Engineer: Here are the two chains we are discussing, each numbered from its first residue.
The target, a secretion system C-terminal sorting domain-containing protein from unclassified Bacteroidota: MNKVLVCHNGHTICISNNALPAHLAHGDCIGSCQNINKSKQFNNKYFEKEINFNIQPNPAKNETNINFSIPDNDDVVLTVYNFMGQKVAELFNNYAISGEDYSVVFSLSNLSSGVYVVILKTSNVYEKRKLFIVK
The starting binder, a 92-residue minibinder: SEEELLKFIFSINYEDENGNLHMVEVPGELLLKILKKQGIGSFEEAAEILESKGVKLQKNKDEKTISLWPKKDSKEAKEALKELKELIEAAQ

Structure prediction before any mutation:
């Protein structure tokens, strides 16, 4: 990455890293002019509306329930991966209604003991949980 | 604050064209060092660059992890995350 954005006199410019010291000495700030004002909002920006998403039992032996509800109507995909990143199940792939409680029974009989990753994905939100299978 | 972010684990996530999940976790302290070597001076600057490319940052409910994901169907975001993952792996 040989270029960086700098805020110079209210204008966002893209400069080489070699020019950066001169701009900093001039009073310029790294980042776009809009980005300088956004540092205060960093933590607030990443709070999402609450999704309820839980896996019970966890650890699990023969089966588990994956429960979720979402705050806004949206498409939901619920996928399970092994620790190598390989998809081992798709448990839900449908439009979901906000405020409704969904429960999916996941049979573990064909899976080995180990750590798995369960991903709930909507248009706006990713939720990730580890599932521990102990046979 | 920036100091609080140093204590987080950052999780970089994307699915490849075959649907396989690629994931790496990196401590915030190491991530910031990597970013500075690339000429990016703060987490906030990195976040805005990544978001301009279609990457979504999300604080996990454990309040210890920040996950980076590509927005739906964004090829540019997947490429940015793949590049970031490669930088992290090269530094470890």
């Amino acid at each position: 990455m040989n270029k960086v954005l700098v805020c110079h006199n209210g204008h966002t410019i893209c400069i080489s890293n070699n020019a950066l010291p001169a701009h900093l000495a001039h009073g310029d700030c790294i980042g776009s002019c809009q980005n300088i004002n956004k540092s205060k909002q960093f933590n607030n920006k990443y709070f999402e509306k609450e999704i309820n998403f839980n896996i019970q039992p966890n650890p699990a032996k023969n089966e588990t329930n994956i429960n979720f509800s979402i705050p806004d109507n949206d498409d939901v995909v619920l996928t399970v991966y092994n620790f190598m990143g390989q998809k081992v199940a798709e448990l839900f792939n449908n439009y979901a209604i906000s405020g409704e409680d969904y429960s999916v029974v996941f049979s573990l009989s064909n899976l080995s003991s180990g750590v798995y990753v369960v991903i709930l994905k909507t248009s706006n939100v990713y939720e990730k949980r580890k599932l521990f299978i102990v046979k | 604050s920036e100091e609080e972010l140093l204590k987080f684990i950052f999780s970089i996530n994307y699915e490849d064209e075959n649907g396989n999940l690629h994931m790496v976790e990196v401590p915030g302290e190491l991530l910031l060092k990597i970013l500075k070597k690339q000429g990016i001076g703060s987490f906030e600057e990195a976040a805005e660059i990544l978001e301009s490319k279609g990457v979504k940052l999300q604080k996990n409910k454990d309040e210890k992890t920040i996950s980076l994901w590509p927005k739906k169907d964004s090829k540019e975001a997947k490429e940015a995350l793949k590049e970031l993952k490669e930088l992290i792996e090269a530094a470890q």
What does the binding site look like?

Analyst: On the target, a helix offers Phe42, Asn43, Lys45 and Tyr46, and a loop follows with Phe47, Glu48, Lys49 and Glu50. Beside them lie strands carrying Tyr81, Val117, Ile119, Lys121, Tyr126, Glu127, Lys128 and Arg129, plus loops around Gly85 to Lys87 and Ser123 to Val125. So the surface mixes aromatic rings with many charges. The binder meets it with helices 1 and 3 and its four strands. Structures and binding changes alike are computed predictions, and no measurement has confirmed them.

Engineer: The first mutant carries G39L, in a binder loop. What does the replacement do?

Analyst: It is predicted to leave binding about level, so the working design stays as it is. Neither Gly39 nor Leu39 has a steady contact with the target, which probably explains the small effect. Elsewhere, the binder's Asp73 gains a salt bridge with target Lys121, while the binder's Lys61 loses a hydrogen bond to the backbone of target Ile51.

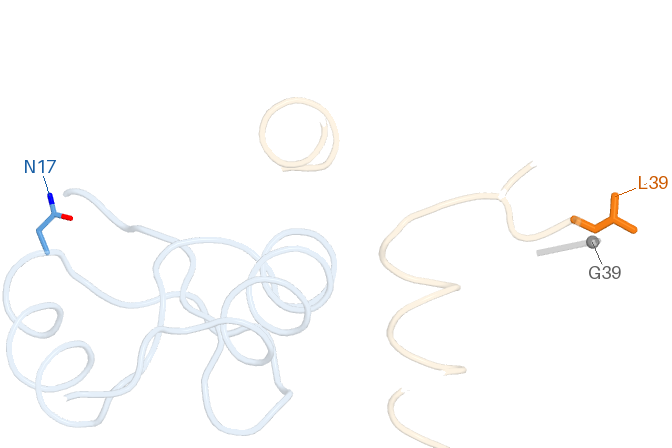
G39L in close-up, with the old side chain gray, the new one orange and target Asn17 blue. These views use one predicted model apiece and draw its polar contacts as dashes; the description keeps to bonds found in a majority of the models.

Engineer: Next, a mutant with two replacements, K59I on strand 3 and S67Y on strand 4. How does it fare?

Analyst: No real change in affinity is expected, and neither replacement is kept. Yet both side chains gain contact. Lys59 only grazes target Tyr46 and Phe47, whereas Ile59 rests firmly on both. Ser67 touches Lys128 lightly, and Tyr67 covers it. The binder's Glu63 also gains a salt bridge with target Arg129, while Lys61 again loses its bond to Ile51. The contacts don't explain why these gains bring no benefit.

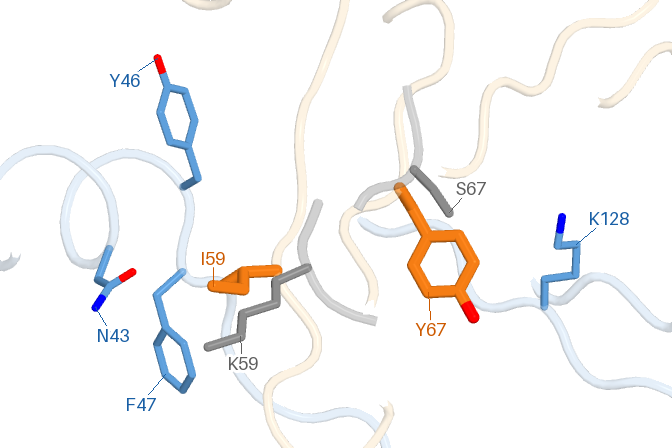
K59I and S67Y in close-up, with target Asn43, Tyr46, Phe47 and Lys128.

Engineer: What about W69S, also on strand 4?

Analyst: This one is predicted to diminish binding, and the working design keeps its tryptophan. Trp69 lies against target Ile119 and Tyr126. With Ser69, the model no longer settles on a reliable placement, so there are no new contacts to read. A likely reason is size: serine is small and polar, and cannot replace the broad aromatic surface that covers those two residues.

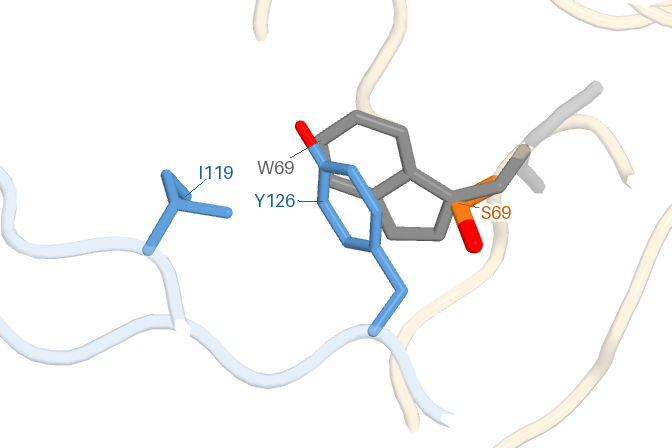
W69S in close-up, with target Ile119 and Tyr126.

Engineer: And M23K, on strand 2?

Analyst: A large predicted loss, so Met23 stays. The methionine sits over target Lys128, touching it with a flexible, uncharged chain. Lys23 would bring a second positive charge to that spot, and repulsion between like charges is a plausible cause. The mutant's binding pose is too uncertain to show where the new side chain goes.

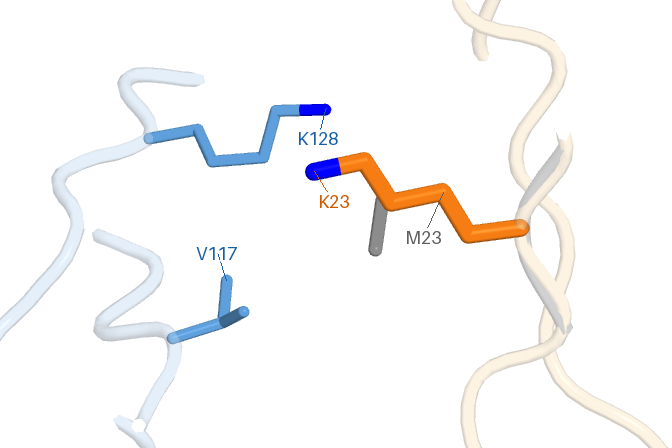
M23K in close-up, the variant laid onto the earlier design's pose, with target Val117 and Lys128.

Engineer: Now a triple mutant: G19K and N20Y on strand 2, with K56V on strand 3.

Analyst: Together they are expected to reduce affinity greatly, and none is carried forward. Gly19 and Asn20 make only light contact around target Tyr81 and Gly85 to Lys87, while Lys56 hydrogen-bonds to the backbone of Asn124. Valine's side chain cannot make that bond, which may contribute. But the three changes arrive together and the new pose is unreliable, so the loss can't be assigned to any one of them.

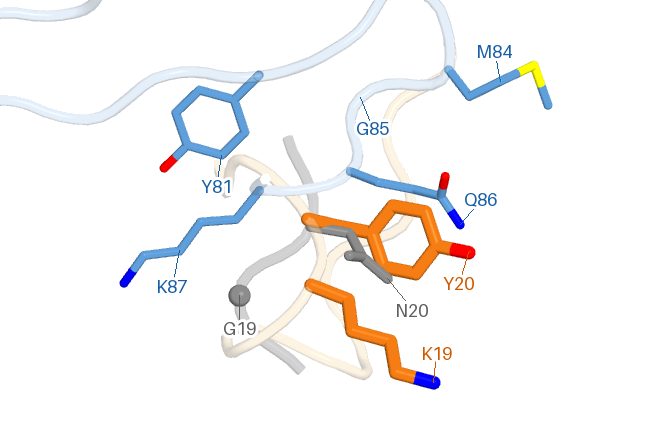
G19K and N20Y in close-up, with target Tyr81, Met84, Gly85, Gln86 and Lys87.

Engineer: Back to position 69, this time with W69F. Does a different ring matter?

Analyst: It is predicted to boost binding, so Phe69 enters the working design. Trp69 rests on target Ile119 and Tyr126; Phe69 keeps Tyr126 and trades Ile119 for Val125. The binder's Gln58 also gains a hydrogen bond to target Glu127. My inference is that this spot needs an aromatic side chain, and that the smaller ring fits better than the bulky one.

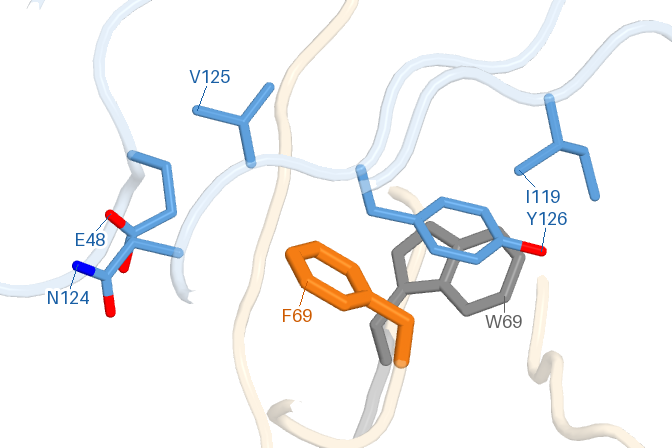
W69F in close-up, with target Glu48, Ile119, Asn124, Val125 and Tyr126.

Engineer: With Phe69 in place, take L5F on helix 1, K61V in a loop, and F69Y on strand 4.

Analyst: Binding is predicted to stay about the same, so all three are set aside. Phe5 covers target Phe42 just as Leu5 does. Val61 lies on target Ile51 and Glu127, and its backbone bonds to Glu127, where Lys61 merely brushes Glu50. Tyr69 keeps Tyr126 and swaps its packing on Val125 for a hydrogen bond to that residue's backbone. Gln58 gains contact with Val125, and the binder's Asn60 bonds to Glu127 and to the backbone of Tyr126, while Ala47 lets go of target Tyr46. Despite more contacts, no net gain appears, and the contacts don't say why.

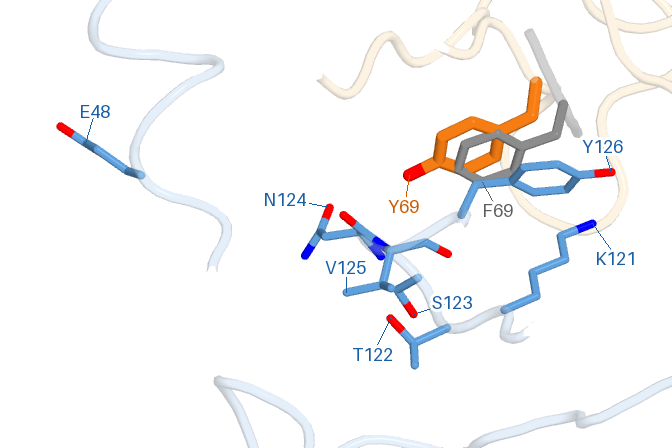
F69Y in close-up, with target Glu48, Lys121, Thr122, Ser123, Asn124, Val125 and Tyr126.

Engineer: Then a double mutant, A47F on helix 3 and K59N on strand 3?

Analyst: A predicted loss, and both positions revert. In the working design, Ala47 nestles against target Tyr46, and Lys59 hydrogen-bonds to Asn43 while covering Phe47. Phe47 on the binder turns to target Phe42 instead, and the binder's Glu44 gives up its own contact there. Asn59 keeps only glancing contacts, perhaps because it is shorter than lysine. New bonds from Asn60 to Glu127 and the backbone of Tyr126 don't make up the difference. The two effects can't be separated.

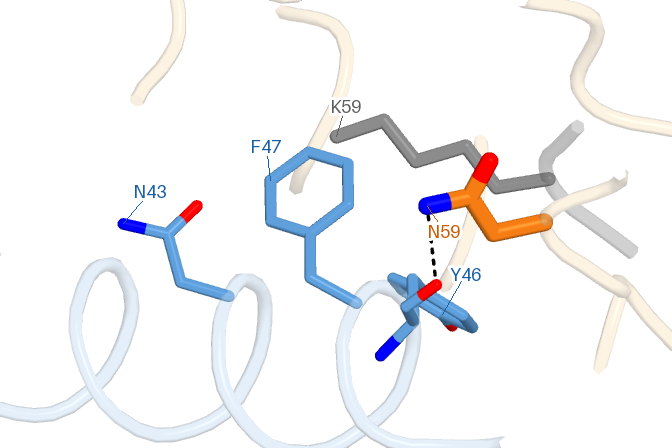
K59N in close-up, with target Asn43, Tyr46 and Phe47.

Engineer: Next: E15S on strand 1, K59R on strand 3 and I66E on strand 4.

Analyst: The trio is expected to reduce affinity by a wide margin, so the working design is unchanged. Glu15 hydrogen-bonds to target Tyr81 and lies against it, Lys59 holds Asn43 and Phe47, and Ile66 covers Phe47. A charged glutamate seems a poor substitute for isoleucine against that ring. Still, no dependable pose emerges, and the shares of blame stay unknown.

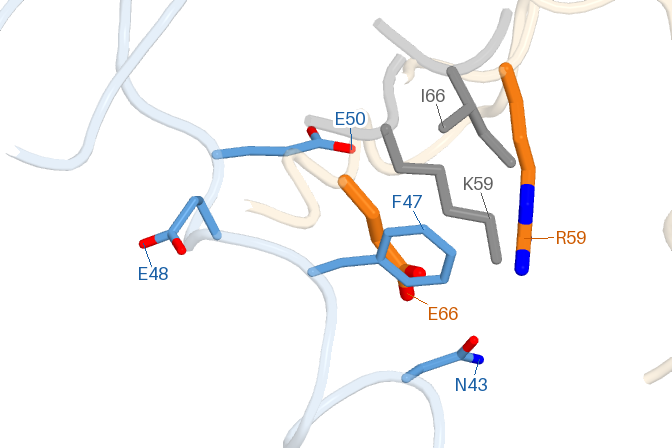
K59R and I66E in close-up, the variant laid onto the earlier design's pose, with target Asn43, Phe47, Glu48 and Glu50.

Engineer: What if the binder's own Glu48, on helix 3, becomes tyrosine while strand 3 loses bulk: E48Y with L57A?

Analyst: The pair is predicted to diminish binding, and neither is kept. The binder's Glu48 forms a salt bridge with target Lys45 and a hydrogen bond with Tyr46. Leu57 rests on target Phe47, and its backbone pairs with that of target Glu48. Both replacements lose steady contact as the whole pose shifts. Leu5 and Glu44 leave Phe42, and Ala47 leaves Tyr46; one new salt bridge, Lys61 to target Glu50, appears. Tyrosine has no negative charge to offer Lys45, a plausible part of the loss, though the pair isn't separated.

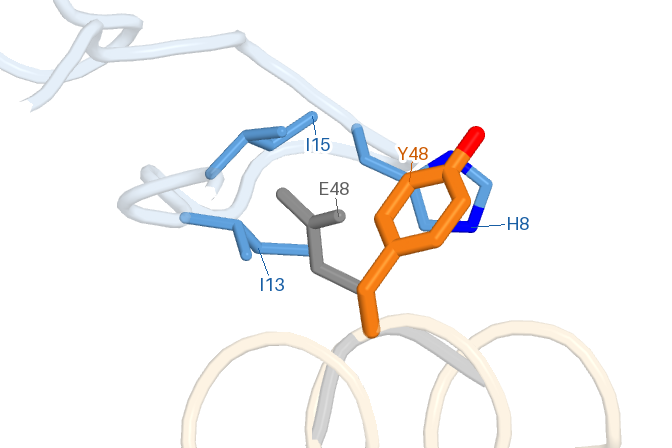
E48Y in close-up, the old binder laid onto the new pose, with target His8, Ile13 and Ile15.

Engineer: Another triple: E15L on strand 1, F43T on helix 3 and L57Q on strand 3.

Analyst: A severe predicted loss, with nothing carried forward. Glu15 bonds to target Tyr81, the binder's Phe43 only skims target Phe42, and Leu57 covers target Phe47. Leucine can't form the side-chain hydrogen bond that Glu15 makes, which may matter. The model gives no trustworthy placement for the mutant, so the cause remains shared among the three.

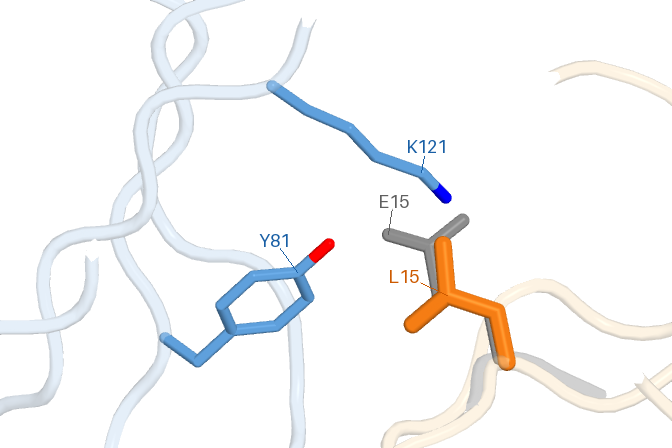
E15L in close-up, the variant laid onto the earlier design's pose, with target Tyr81 and Lys121.

Engineer: K59R was part of an earlier triple. What happens when it is the only replacement?

Analyst: It is expected to reduce affinity on its own, so Lys59 stays. Arg59 still covers target Phe47 but loses the hydrogen bond to Asn43, so keeping the positive charge is apparently not enough. Ala47 also loses Tyr46, while Lys61 gains a salt bridge with target Glu50. In the starting design, Lys59 lacks the Asn43 bond, which may be why K59I costs nothing there alongside S67Y.

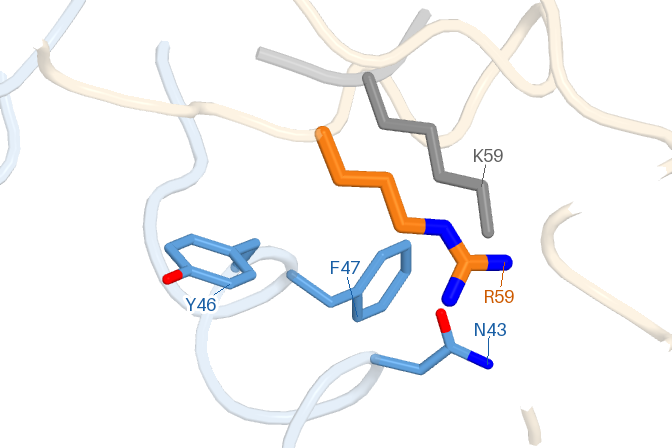
K59R in close-up, with target Asn43, Tyr46 and Phe47.

Engineer: And E15D alone, which keeps the charge on strand 1 but shortens the side chain?

Analyst: Binding is predicted to weaken, and Glu15 remains. The glutamate's hydrogen bond and packing at target Tyr81 both vanish, leaving Asp15 with a faint contact to Lys121. Length is the likely issue, since the charge is the same. Ala47 also drops Tyr46, and Ser67 drops Tyr126.

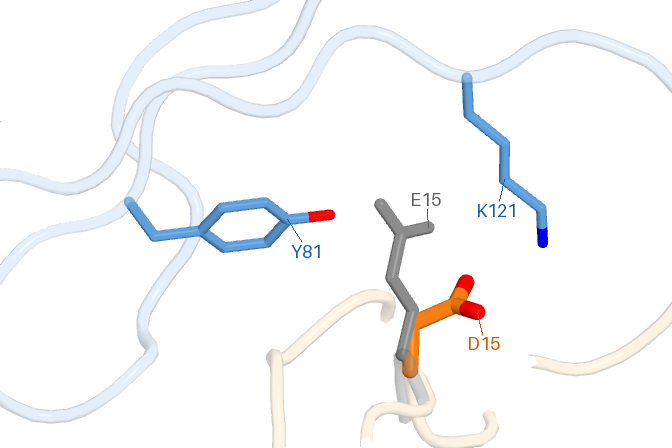
E15D in close-up, the old binder laid onto the new pose, with target Tyr81 and Lys121.

Engineer: How about a subtler swap, L21I on strand 2?

Analyst: Another predicted loss, so Leu21 is retained. Oddly, both residues touch target Tyr81, Gly85 and Ile119, and both keep the backbone pairing with Gly85. Gln58 gains Val125 and Ser67 loses Tyr126. These contacts don't really explain the result; the different branching of isoleucine may fit less well, but that is a guess.

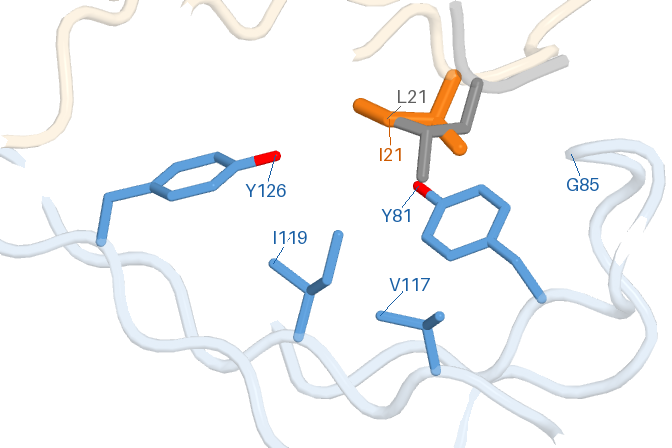
L21I in close-up, with target Tyr81, Gly85, Val117, Ile119 and Tyr126.

Engineer: Now S1D at the start of the chain, L30K on helix 2 and E51M on helix 3.

Analyst: A predicted gain, and all three join the working design. The clearest contact change is at 51, where Glu51 only grazes target Tyr46 and Met51 lies squarely on it. A nonpolar side chain plausibly suits that ring better. Asp1 has slight contact with target Ser39 and Phe42, where Ser1 touches only Ser39, and position 30 has no steady contact either way. Even so, the three aren't tested apart.

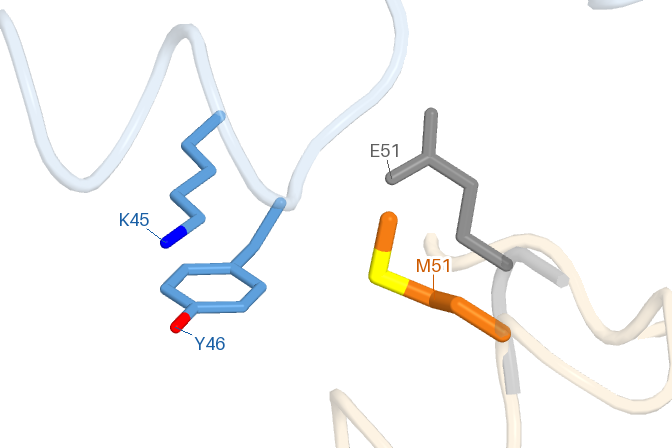
E51M in close-up, with target Lys45 and Tyr46.

Engineer: On that new background, consider N13V on strand 1, E25Q on strand 2 and K56R on strand 3.

Analyst: Affinity is expected to fall sharply, and the working design stands. Asn13 rests on target Tyr126, Glu25 forms salt bridges with Lys128 and Lys130, and Lys56 pairs with target Glu48 and bonds to Asn124. Glutamine is uncharged, so it cannot keep Glu25's salt bridges, one possible contributor. With no reliable pose, the contacts can't divide the loss.

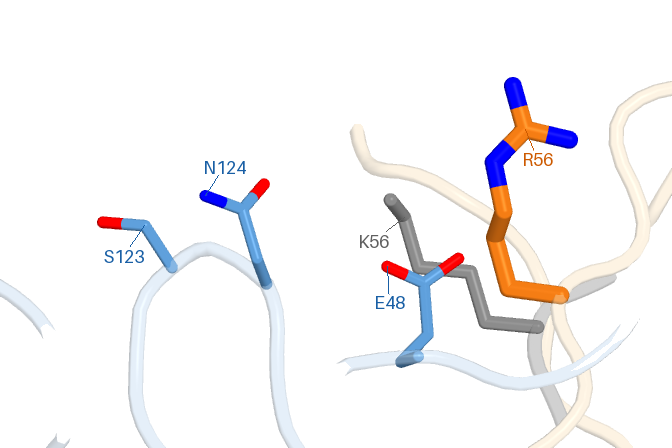
K56R in close-up, with target Glu48, Ser123 and Asn124.

Engineer: What of G19E on strand 2 together with K56G on strand 3?

Analyst: This pair is predicted to boost binding strongly, and both replacements are adopted. Gly19 scarcely meets Tyr81, whereas Glu19 forms a salt bridge with target Lys87, a sensible match of opposite charges. Gly56 gives up Lys56's bonds to target Glu48 and Asn124, but Phe69 now reaches both residues, and the binder's Lys71 forms a salt bridge with Glu48. How much each replacement contributes is unresolved.

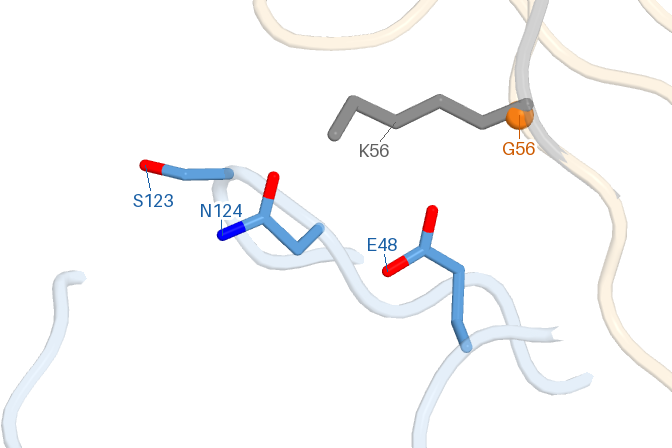
K56G in close-up, with target Glu48, Ser123 and Asn124.

Engineer: So which design is the overall best?

Analyst: It is this last working design, carrying S1D, G19E, L30K, E51M, K56G and W69F, with a large predicted gain over the start.
The final binder: DEEELLKFIFSINYEDENENLHMVEVPGEKLLKILKKQGIGSFEEAAEILMSKGVGLQKNKDEKTISLFPKKDSKEAKEALKELKELIEAAQ

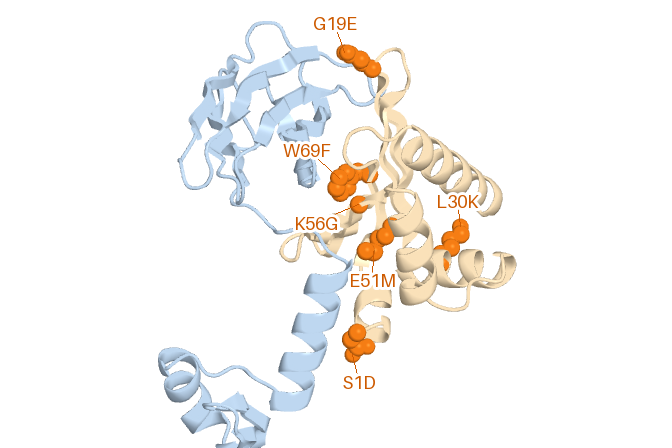
The whole final complex, target pale blue and binder pale orange, with the side chains that differ from the start as orange spheres.

Engineer: What does this target want from a binder?

Analyst: The predictions favor an aromatic at 69 to cover Tyr126 and its neighbors: phenylalanine beats tryptophan, serine loses, and tyrosine is level in a group. Position 23 favors uncharged methionine over lysine beside Lys128. Glu15 suits Tyr81, and even aspartate falls short. Lys59 suits Asn43 and Phe47 once that bond exists, and arginine is no equal. Leu21 is preferred to isoleucine, for reasons the contacts leave open.

Other lessons are less certain because the edits come together. Nonpolar residues at 57 and 66 appear to suit Phe47, and Met51 appears to suit Tyr46. Acids look useful where the target is positive: Glu19 by Lys87, Glu25 by Lys128 and Lys130, and the binder's Glu48 by Lys45. Glycine at 56 appears in the strongest gain, while valine and arginine there appear only in losing groups. The things to avoid are added positive charge beside the target's lysines, lost aromatic cover at Tyr126, and the assumption that more contacts always mean tighter predicted binding.